# Fitting a minibinder to a phage gp6-like head-tail connector protein

This site on the phage gp6-like head-tail connector protein places acidic side chains beside exposed aliphatic, aromatic and methionine surfaces. A binder has to cover the nonpolar groups without stripping water from charges that it cannot pair. The starting design is a 64-residue minibinder that meets the site with two helices joined by a loop.

Target sequence: MNEIIQDLLIDIPKASPNKLELLIKRAINQINNYLNKNFSESDSIKNFKYAIEQIVLDTYLYQQSKQYKDGIVRITEGERSIEYKSTSSTGRVIFTDEVKAMLPTPYVRLMG

Starting binder: MSASERARDSEEELERIREELIRLKKRIRDHVRNNRGGAEDDPDFQEQEKEFERLKREFRRLAS

Predicted starting complex, target first:
């Protein structure tokens, strides 16, 4: 945990470490849900560090944006597609197709 | 050299290393994306990770 927080502080040095830890945990949950497999926190960081970092960076920068502060407006420019699932219980993160390309093919689960 | 000049020189070097780390991380992300996360066996990826860790150690040394 501490090393990935320190890596992110290189990119966003003004970020709160406690905020980064929260976003990292949300990113791990999002990745585990996408892959249909429960990885521990330490295994997730080991295997998906760069994807986790990208999710955290995208989410942090979005939360600093005027769009987030003025409400939930999910129209983004360029290749960044932001999709908030208002029914999600895992917390909200930016989970783009670019990030999905950094992850392995999801595990197939038939009804569970 | 004054204390102010040493602090400025050190901050400039930290900023340069930070920029290099950011650029290198982008290249690493590109490798990971192009291989769908399976880049660990790629010699170019392994070399990029090694260089990233080296620069990270230098950055921490200067920042402490």

All structures and changes in binding here are computed predictions, not measurements. Each round modifies the baseline, the best design so far, and is compared with it. Target residues are always identified as such; all others belong to the binder.

## Round 1: R36K

Our model estimates that R36K leaves binding about the same, so the starting design remains the baseline. From the loop, R36 only grazes target A101 through T105, and lysine brushes nearly the same stretch. Elsewhere, R18 loses its hydrogen bond to the backbone of target D11. Either cation seems acceptable in such a loose contact.

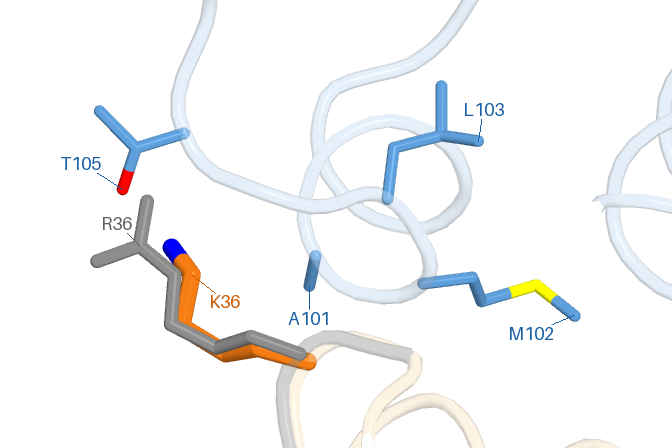
R36K beside target A101, M102, L103 and T105, with the old side chain gray, the new one orange and target residues blue. These views use one predicted model apiece and draw its polar contacts as dashes; the description keeps to bonds found in a majority of the models.

## Round 2: R18K + K56N

The model says R18K + K56N weakens the interface. In helix 1, R18 hydrogen-bonds to the backbone of target I10 and D11 and rests against target P13. In helix 2, K56 forms salt bridges with target E3 and D7. The variant cannot be placed reliably, so its contacts are unknown. Lysine offers fewer hydrogen-bonding geometries than arginine, and asparagine cannot form a salt bridge; either could matter.

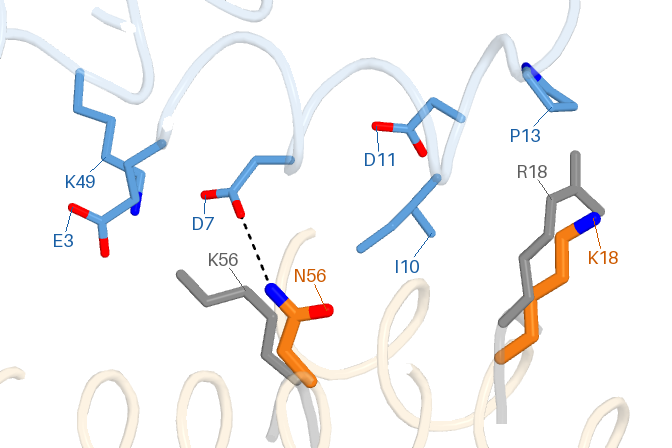
R18K and K56N with target E3, D7, I10, D11, P13 and K49.

## Round 3: K25R + I28Y

According to the prediction, K25R + I28Y makes the binder far worse at holding the target. Both positions lie in helix 1, where K25 pairs with target D11 and E53 and I28 leans on target Y50. No trustworthy arrangement emerges for the variant. Both replacements are larger, so crowding at the center of the interface is plausible.

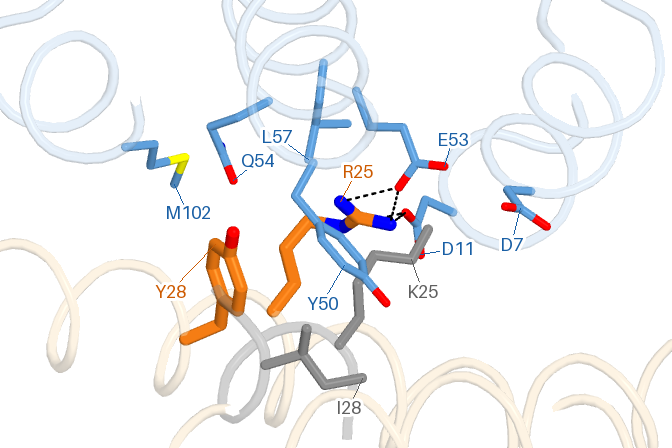
K25R and I28Y among target residues including D7, D11, Y50 and E53.

## Round 4: R18M + G37V + F45W

Bearing R18M + G37V + F45W, the binder is expected to bind much less strongly. Its position on the target is unresolved. Methionine cannot donate the side-chain hydrogen bonds of R18, valine restricts a loop glycine lying near target A101 to L103, and tryptophan enlarges a helix 2 ring that meets target Y50. Their effects cannot be separated.

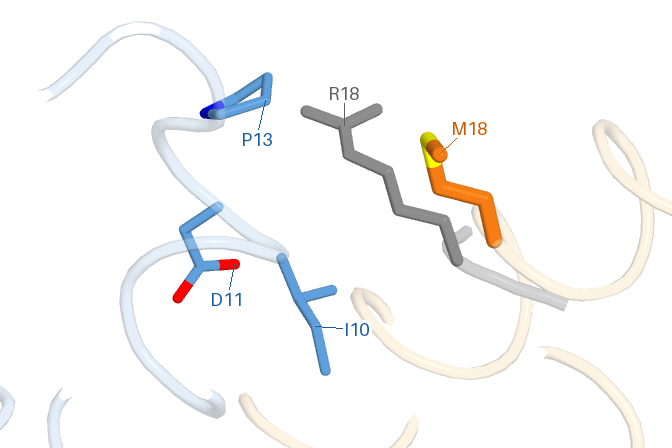
R18M next to target I10, D11 and P13.

## Round 5: R36W

For the binder in complex with the target, R36W is a predicted affinity-reducing change. Arginine makes only light contact with target A101 through T105, yet with tryptophan the model finds no convincing binding mode. Since lysine is tolerated, the large, rigid indole may be hard to accommodate here.

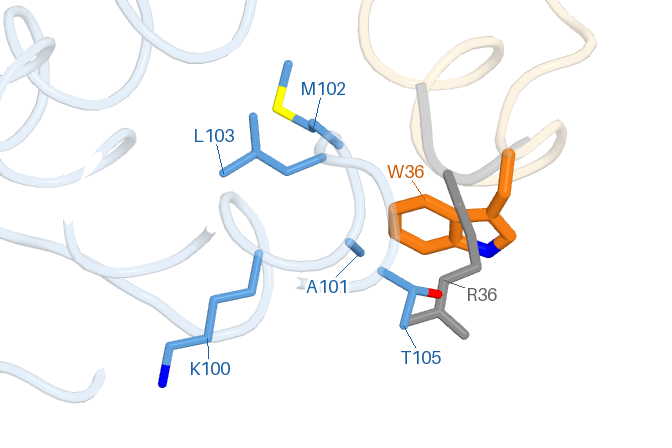
R36W, laid onto the earlier design's pose, near target K100, A101, M102, L103 and T105.

## Round 6: R33V + R36M + E49K

Our model estimates that R33V + R36M + E49K diminishes binding. Late in helix 1, R33 lies against target E98, A101 and M102, while E49 in helix 2 hydrogen-bonds to target Y50. The new geometry is uncertain. Valine probably lacks the reach of R33, and lysine cannot accept a hydrogen bond from a tyrosine hydroxyl. The contribution of the loop methionine is unknown.

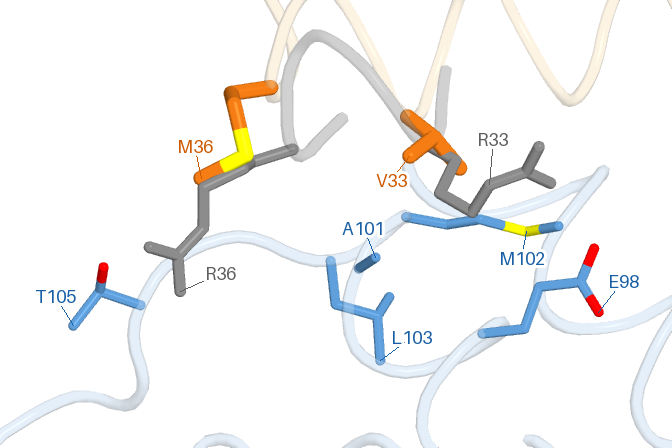
R33V and R36M with target E98, A101, M102, L103 and T105.

## Round 7: L21E + G37A + F52H

The model says L21E + G37A + F52H weakens the interface. L21 in helix 1 covers target I10, F52 in helix 2 skims target D7, and G37 sits loosely by target M102. Without a dependable structure for the variant, one possible explanation is that E21 replaces a hydrophobic contact with a negative charge beside an already acidic surface.

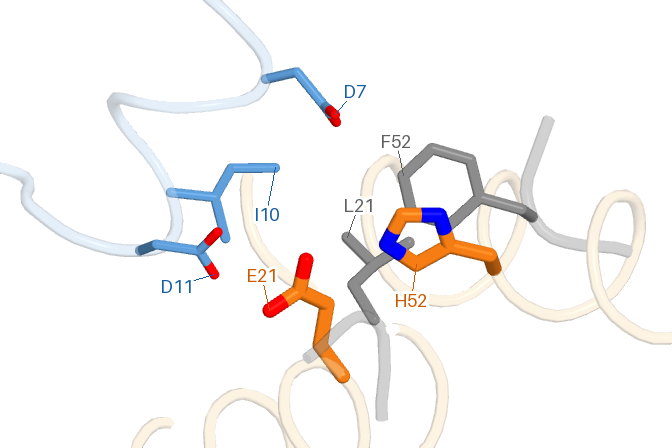
L21E and F52H around target D7, I10 and D11.

## Round 8: R29M

According to the prediction, R29M makes the binder better at holding the target, and it becomes the baseline. R29 in helix 1 hydrogen-bonds to target Q54 and packs against target Q54 and M102. Methionine gives up the hydrogen bond, keeps that packing and extends it to target Y50 and E53. A flexible, uncharged chain apparently suits the space between the target's tyrosine and methionine better than a guanidinium group, which is costly to bury.

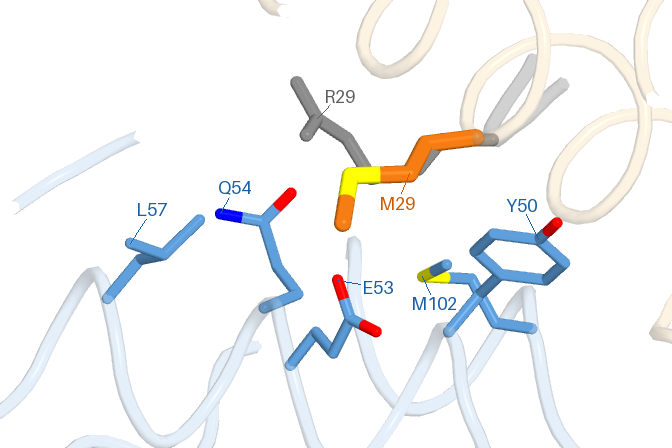
R29M among target Y50, E53, Q54, L57 and M102.

## Round 9: R18F

Bearing the R18F substitution, the binder is predicted to bind less strongly. Phenylalanine rests on target I10 but loses arginine's hydrogen bonds to the target backbone and its contact with target P13. Nearby, L21 and I22 lose their packing, and K25 no longer bonds to the backbone of target D7. New contacts from R36, F59 and R60 seem not to compensate, suggesting that R18 helps seat helix 1.

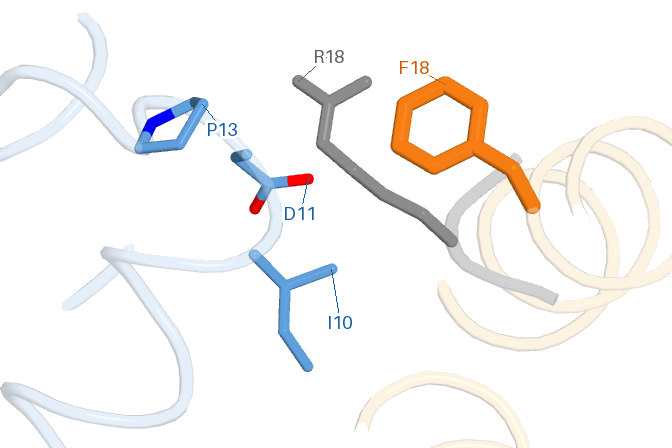
R18F beside target I10, D11 and P13.

## Round 10: A7S + G38P

In the modelled complex, A7S + G38P is an affinity-enhancing change, and both substitutions join R29M in the baseline. Position 7 in helix 1 has no persistent target contact before or after. In the loop, P38 just reaches target N47, where glycine had no lasting contact, while K25 loses packing against target D11. These contacts do not explain the gain. Proline might stiffen the loop in a useful shape, but neither substitution is tested alone.

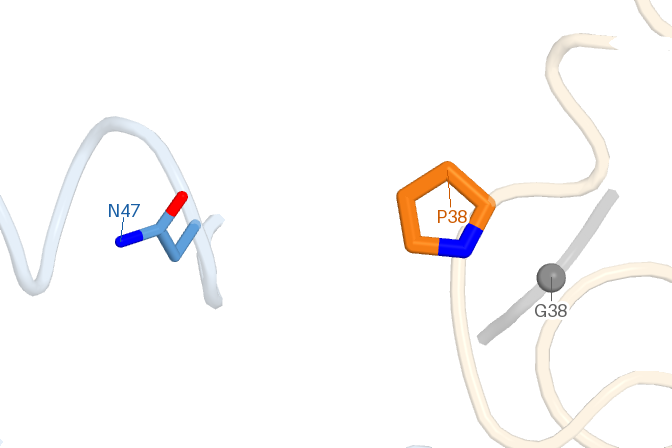
G38P near target N47, with the old binder laid onto the new pose.

## Round 11: K25R + I28L + E49D

Our model estimates that K25R + I28L + E49D sharply diminishes binding. R25 keeps the salt bridges to target D11 and E53 and also engages target D7. L28 still lies against target Y50, and D49 still hydrogen-bonds to it. Binder E53 even gains a salt bridge with target K49. The contacts leave the large loss unexplained: conservative substitutions can keep their partners and still be disfavored.

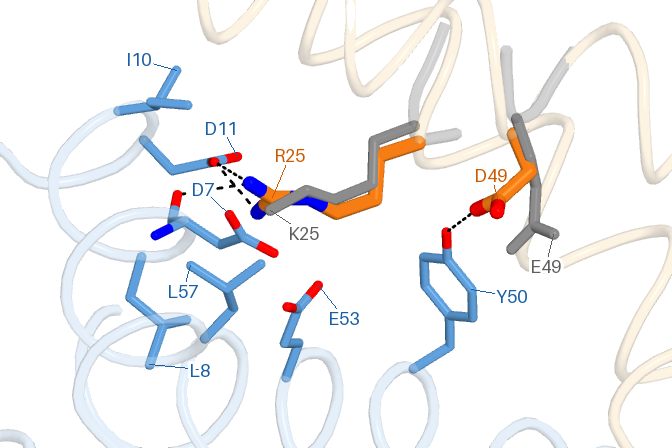
K25R and E49D with target residues including D7, D11, Y50 and E53.

## Round 12: K25R + I28V + R36G

The model says K25R + I28V + R36G weakens the interface. R25 again retains the salt bridges, and V28 stays on target Y50. In the current baseline, R36 hydrogen-bonds to the backbone of target K100 and L103, and glycine forfeits those bonds. K56 also loses its salt bridge to target E3. These losses may contribute, although every variant that changes K25 and I28 together fares poorly, with or without R36G.

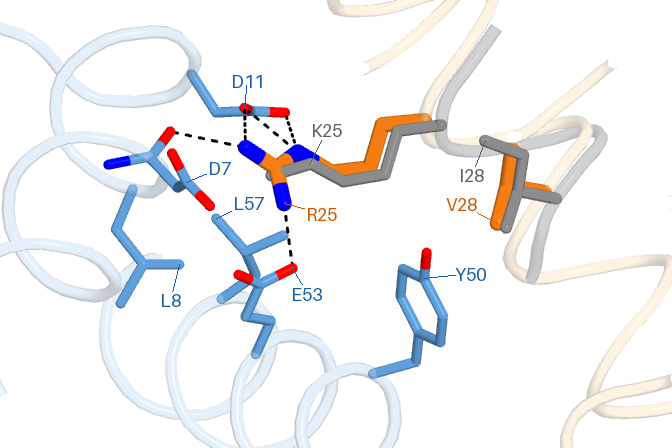
K25R and I28V with target D7, L8, D11, Y50, E53 and L57.

## Round 13: E5N + E47R + R60Y

According to the prediction, E5N + E47R + R60Y makes the binder better at holding the target, and all three enter the baseline. Positions 5 and 47 make no sustained target contact in either form. In helix 2, R60, by now paired with target D7, gives way to a tyrosine that lies against target Q6 and I10 and hydrogen-bonds to the backbone of target Q6.

F52 also settles onto target D7, while K56 loses both its salt bridge to target E3 and its unfavorable proximity to target K49. Tyrosine's combination of ring and hydroxyl is a plausible source of the gain, but the other substitutions remove negative charge, which could also help against an acidic site.

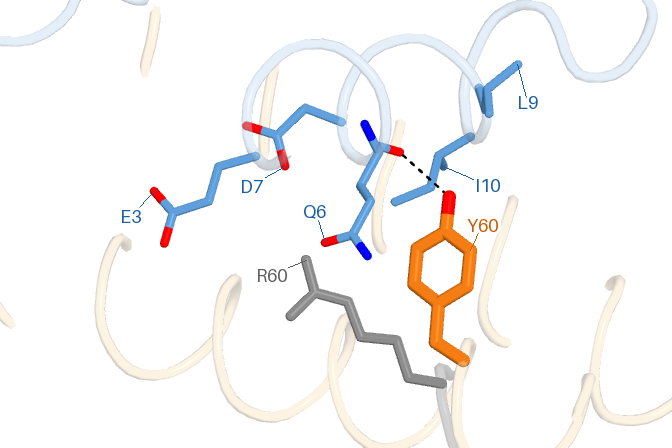
R60Y beside target E3, Q6, D7, L9 and I10.

## Round 14: R18F + K50A

Bearing R18F + K50A, the binder is expected to bind less strongly. Binder position 50, in helix 2, has no stable target contact either way. F18 trades the hydrogen bond to the backbone of target I10 for packing against that residue. K25 loses its links to target D7 and D11, although F45 gains contact with target Y50. The resemblance to round 9 points toward R18F.

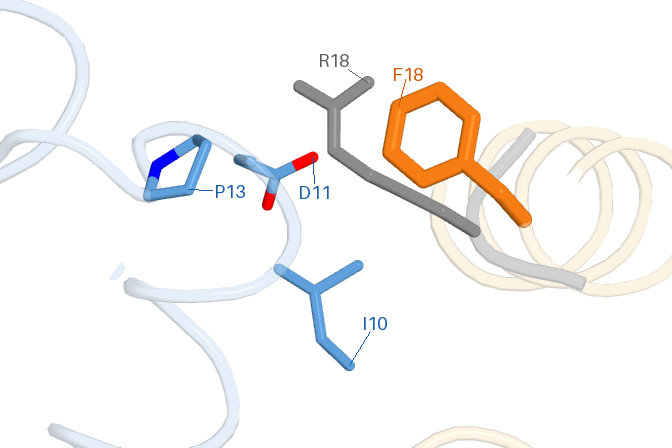
R18F with target I10, D11 and P13.

## Round 15: R18F + L21R + L55V

For the bound complex, R18F + L21R + L55V is computed to be a strongly affinity-reducing change. F18 again merely rests on target I10, and position 55 stays out of steady contact. R21 keeps leucine's contact with target I10, bonds to the backbone of target D7 and pairs with target D11. Meanwhile, K25 loses its own bond to that backbone and M29 leaves target Y50. R21 may be competing for the partners of K25, a cost that new contacts from R33, P38 and Y60 apparently fail to offset.

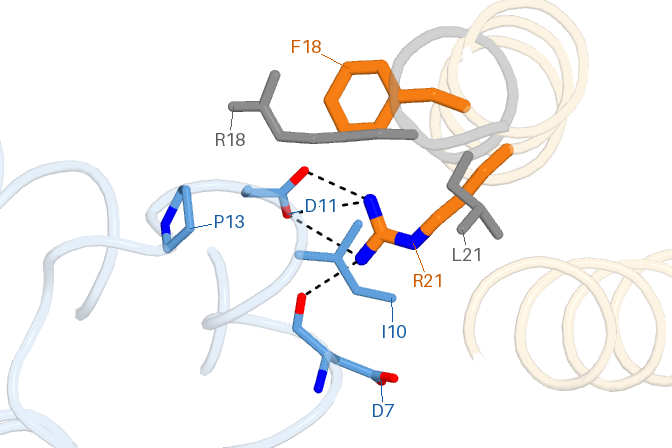
R18F and L21R near target D7, I10, D11 and P13.

## Round 16: L21F + R33Q + E49Y

Our model estimates that L21F + R33Q + E49Y greatly diminishes binding. In the baseline, L21 meets target I10, R33 spans target E98, A101 and M102, and E49 hydrogen-bonds to target Y50. The variant has no well-defined docking position. The added rings may crowd the interface, and glutamine may cover less surface than arginine, but no single cause is isolated.

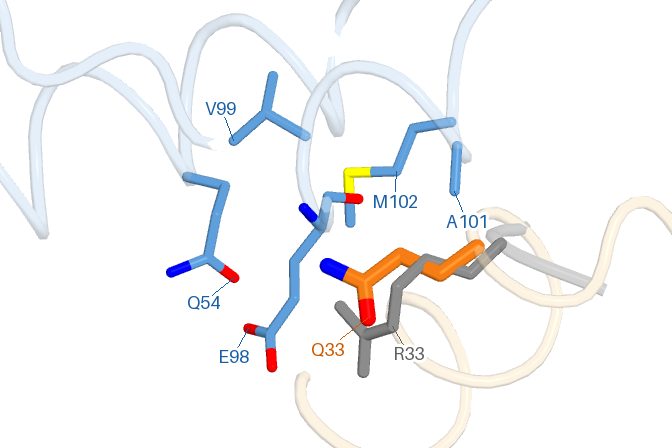
R33Q, laid onto the earlier design's pose, with target Q54, E98, V99, A101 and M102.

## Round 17: R18P + R36Y + Y60L

The model says R18P + R36Y + Y60L severely weakens the interface. Each substitution removes hydrogen bonding to the target backbone. P18 scarcely reaches target I10, Y36 simply leans on target A101, and L60 only brushes target Q6. F59 also loses contact with target I10, while F45 gains one with target Y50. Lost polar anchors and poorer coverage of target I10 are likely costs, and proline may additionally distort helix 1.

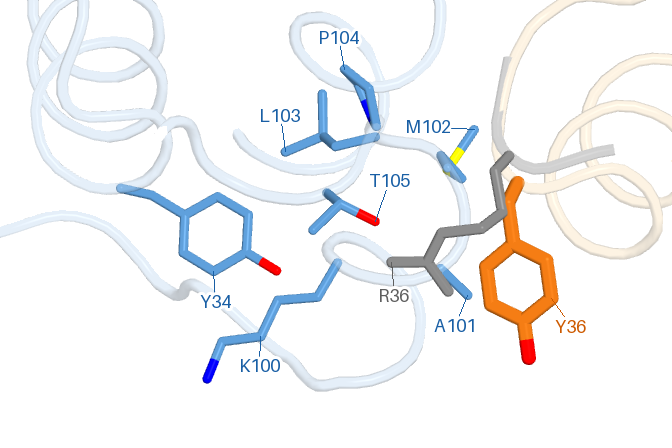
R36Y beside target Y34 and K100 through T105.

## Round 18: R36H

According to the prediction, R36H leaves the binder about as good at holding the target, so the baseline keeps arginine. Histidine exchanges the hydrogen bonds to the backbone of target K100 and L103 for backbone bonding and packing at target A101. This stretch seems to accept different polar partners.

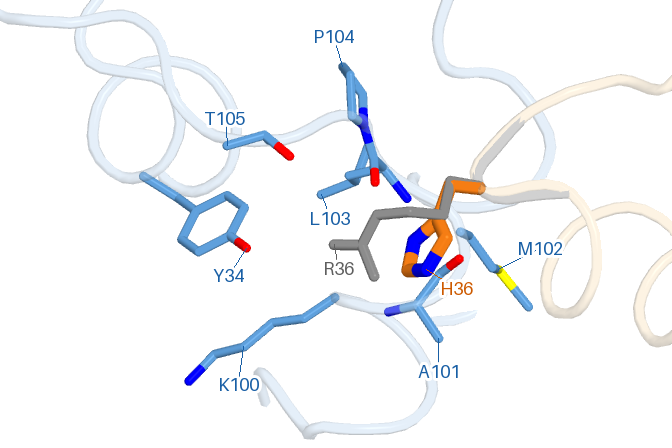
R36H beside target Y34 and K100 through T105.

## Round 19: R18F

Bearing R18F alone, the current baseline is predicted to bind less strongly. The ring lies against target I10, but the hydrogen bond to that residue's backbone and the contact with target P13 disappear. As in every R18F variant, K25 loses its bond to the backbone of target D7. This supports the inference that R18 both anchors itself and helps position its neighbors.

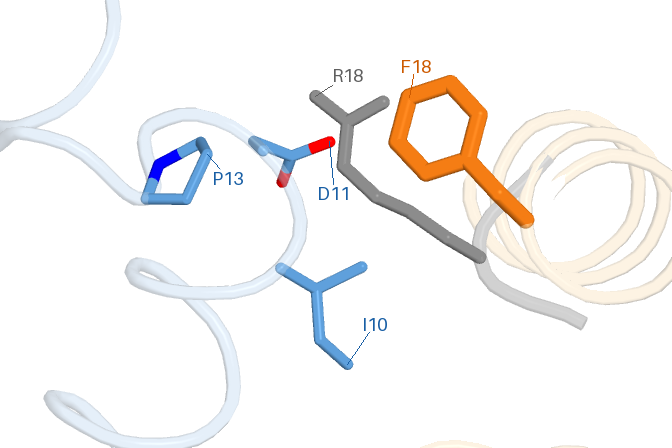
R18F alongside target I10, D11 and P13.

## The resulting design

The best design is the baseline from round 13, carrying E5N + A7S + R29M + G38P + E47R + R60Y. It is predicted to bind far better than the starting design, and its interface is modelled with confidence.

Final binder: MSASNRSRDSEEELERIREELIRLKKRIMDHVRNNRGPAEDDPDFQRQEKEFERLKREFYRLAS

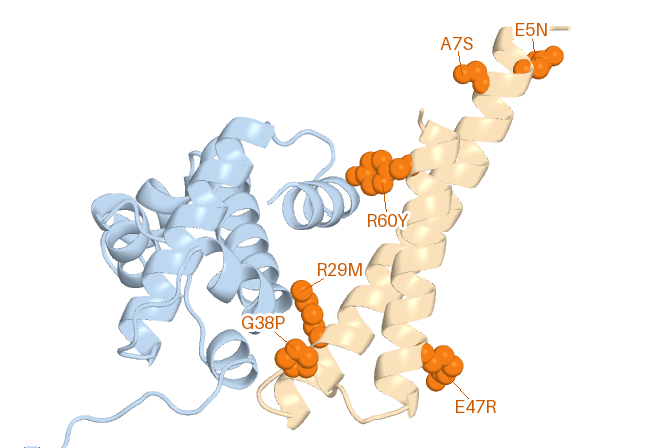
The whole final complex, with the target pale blue, the binder pale orange and side chains that differ from the start as orange spheres.

## What this target wants from a binder

Around the target's acidic helix face, the predictions favor cationic hydrogen-bond donors: R18 at the backbone of target I10, K25 between target D11 and E53, and K56 at target D7. The evidence is most direct for R18, since the lysines change only in combinations. Nearby, L21, F59 and Y60 surround target I10 with nonpolar surface, F52 rests on target D7, and Y60 bonds to the backbone of target Q6.

Around target Y50 and M102, the predictions favor hydrophobic packing by I28, M29 and V32, edged by the long chain of R33 and a hydrogen-bond acceptor at E49. Methionine at position 29 is the only gain traced to a single substitution. The favored loop has arginine or a comparable polar residue, such as lysine or histidine, at 36, glycine at 37 bonding backbone to backbone with target M102, and possibly proline at 38.

The predictions argue against phenylalanine at 18 and tryptophan at 36. More tentatively, because the evidence comes from combined substitutions, they disfavor proline at 18, changing K25 and I28 together, charged or bulkier residues at 21, shortening R33, and replacing E49.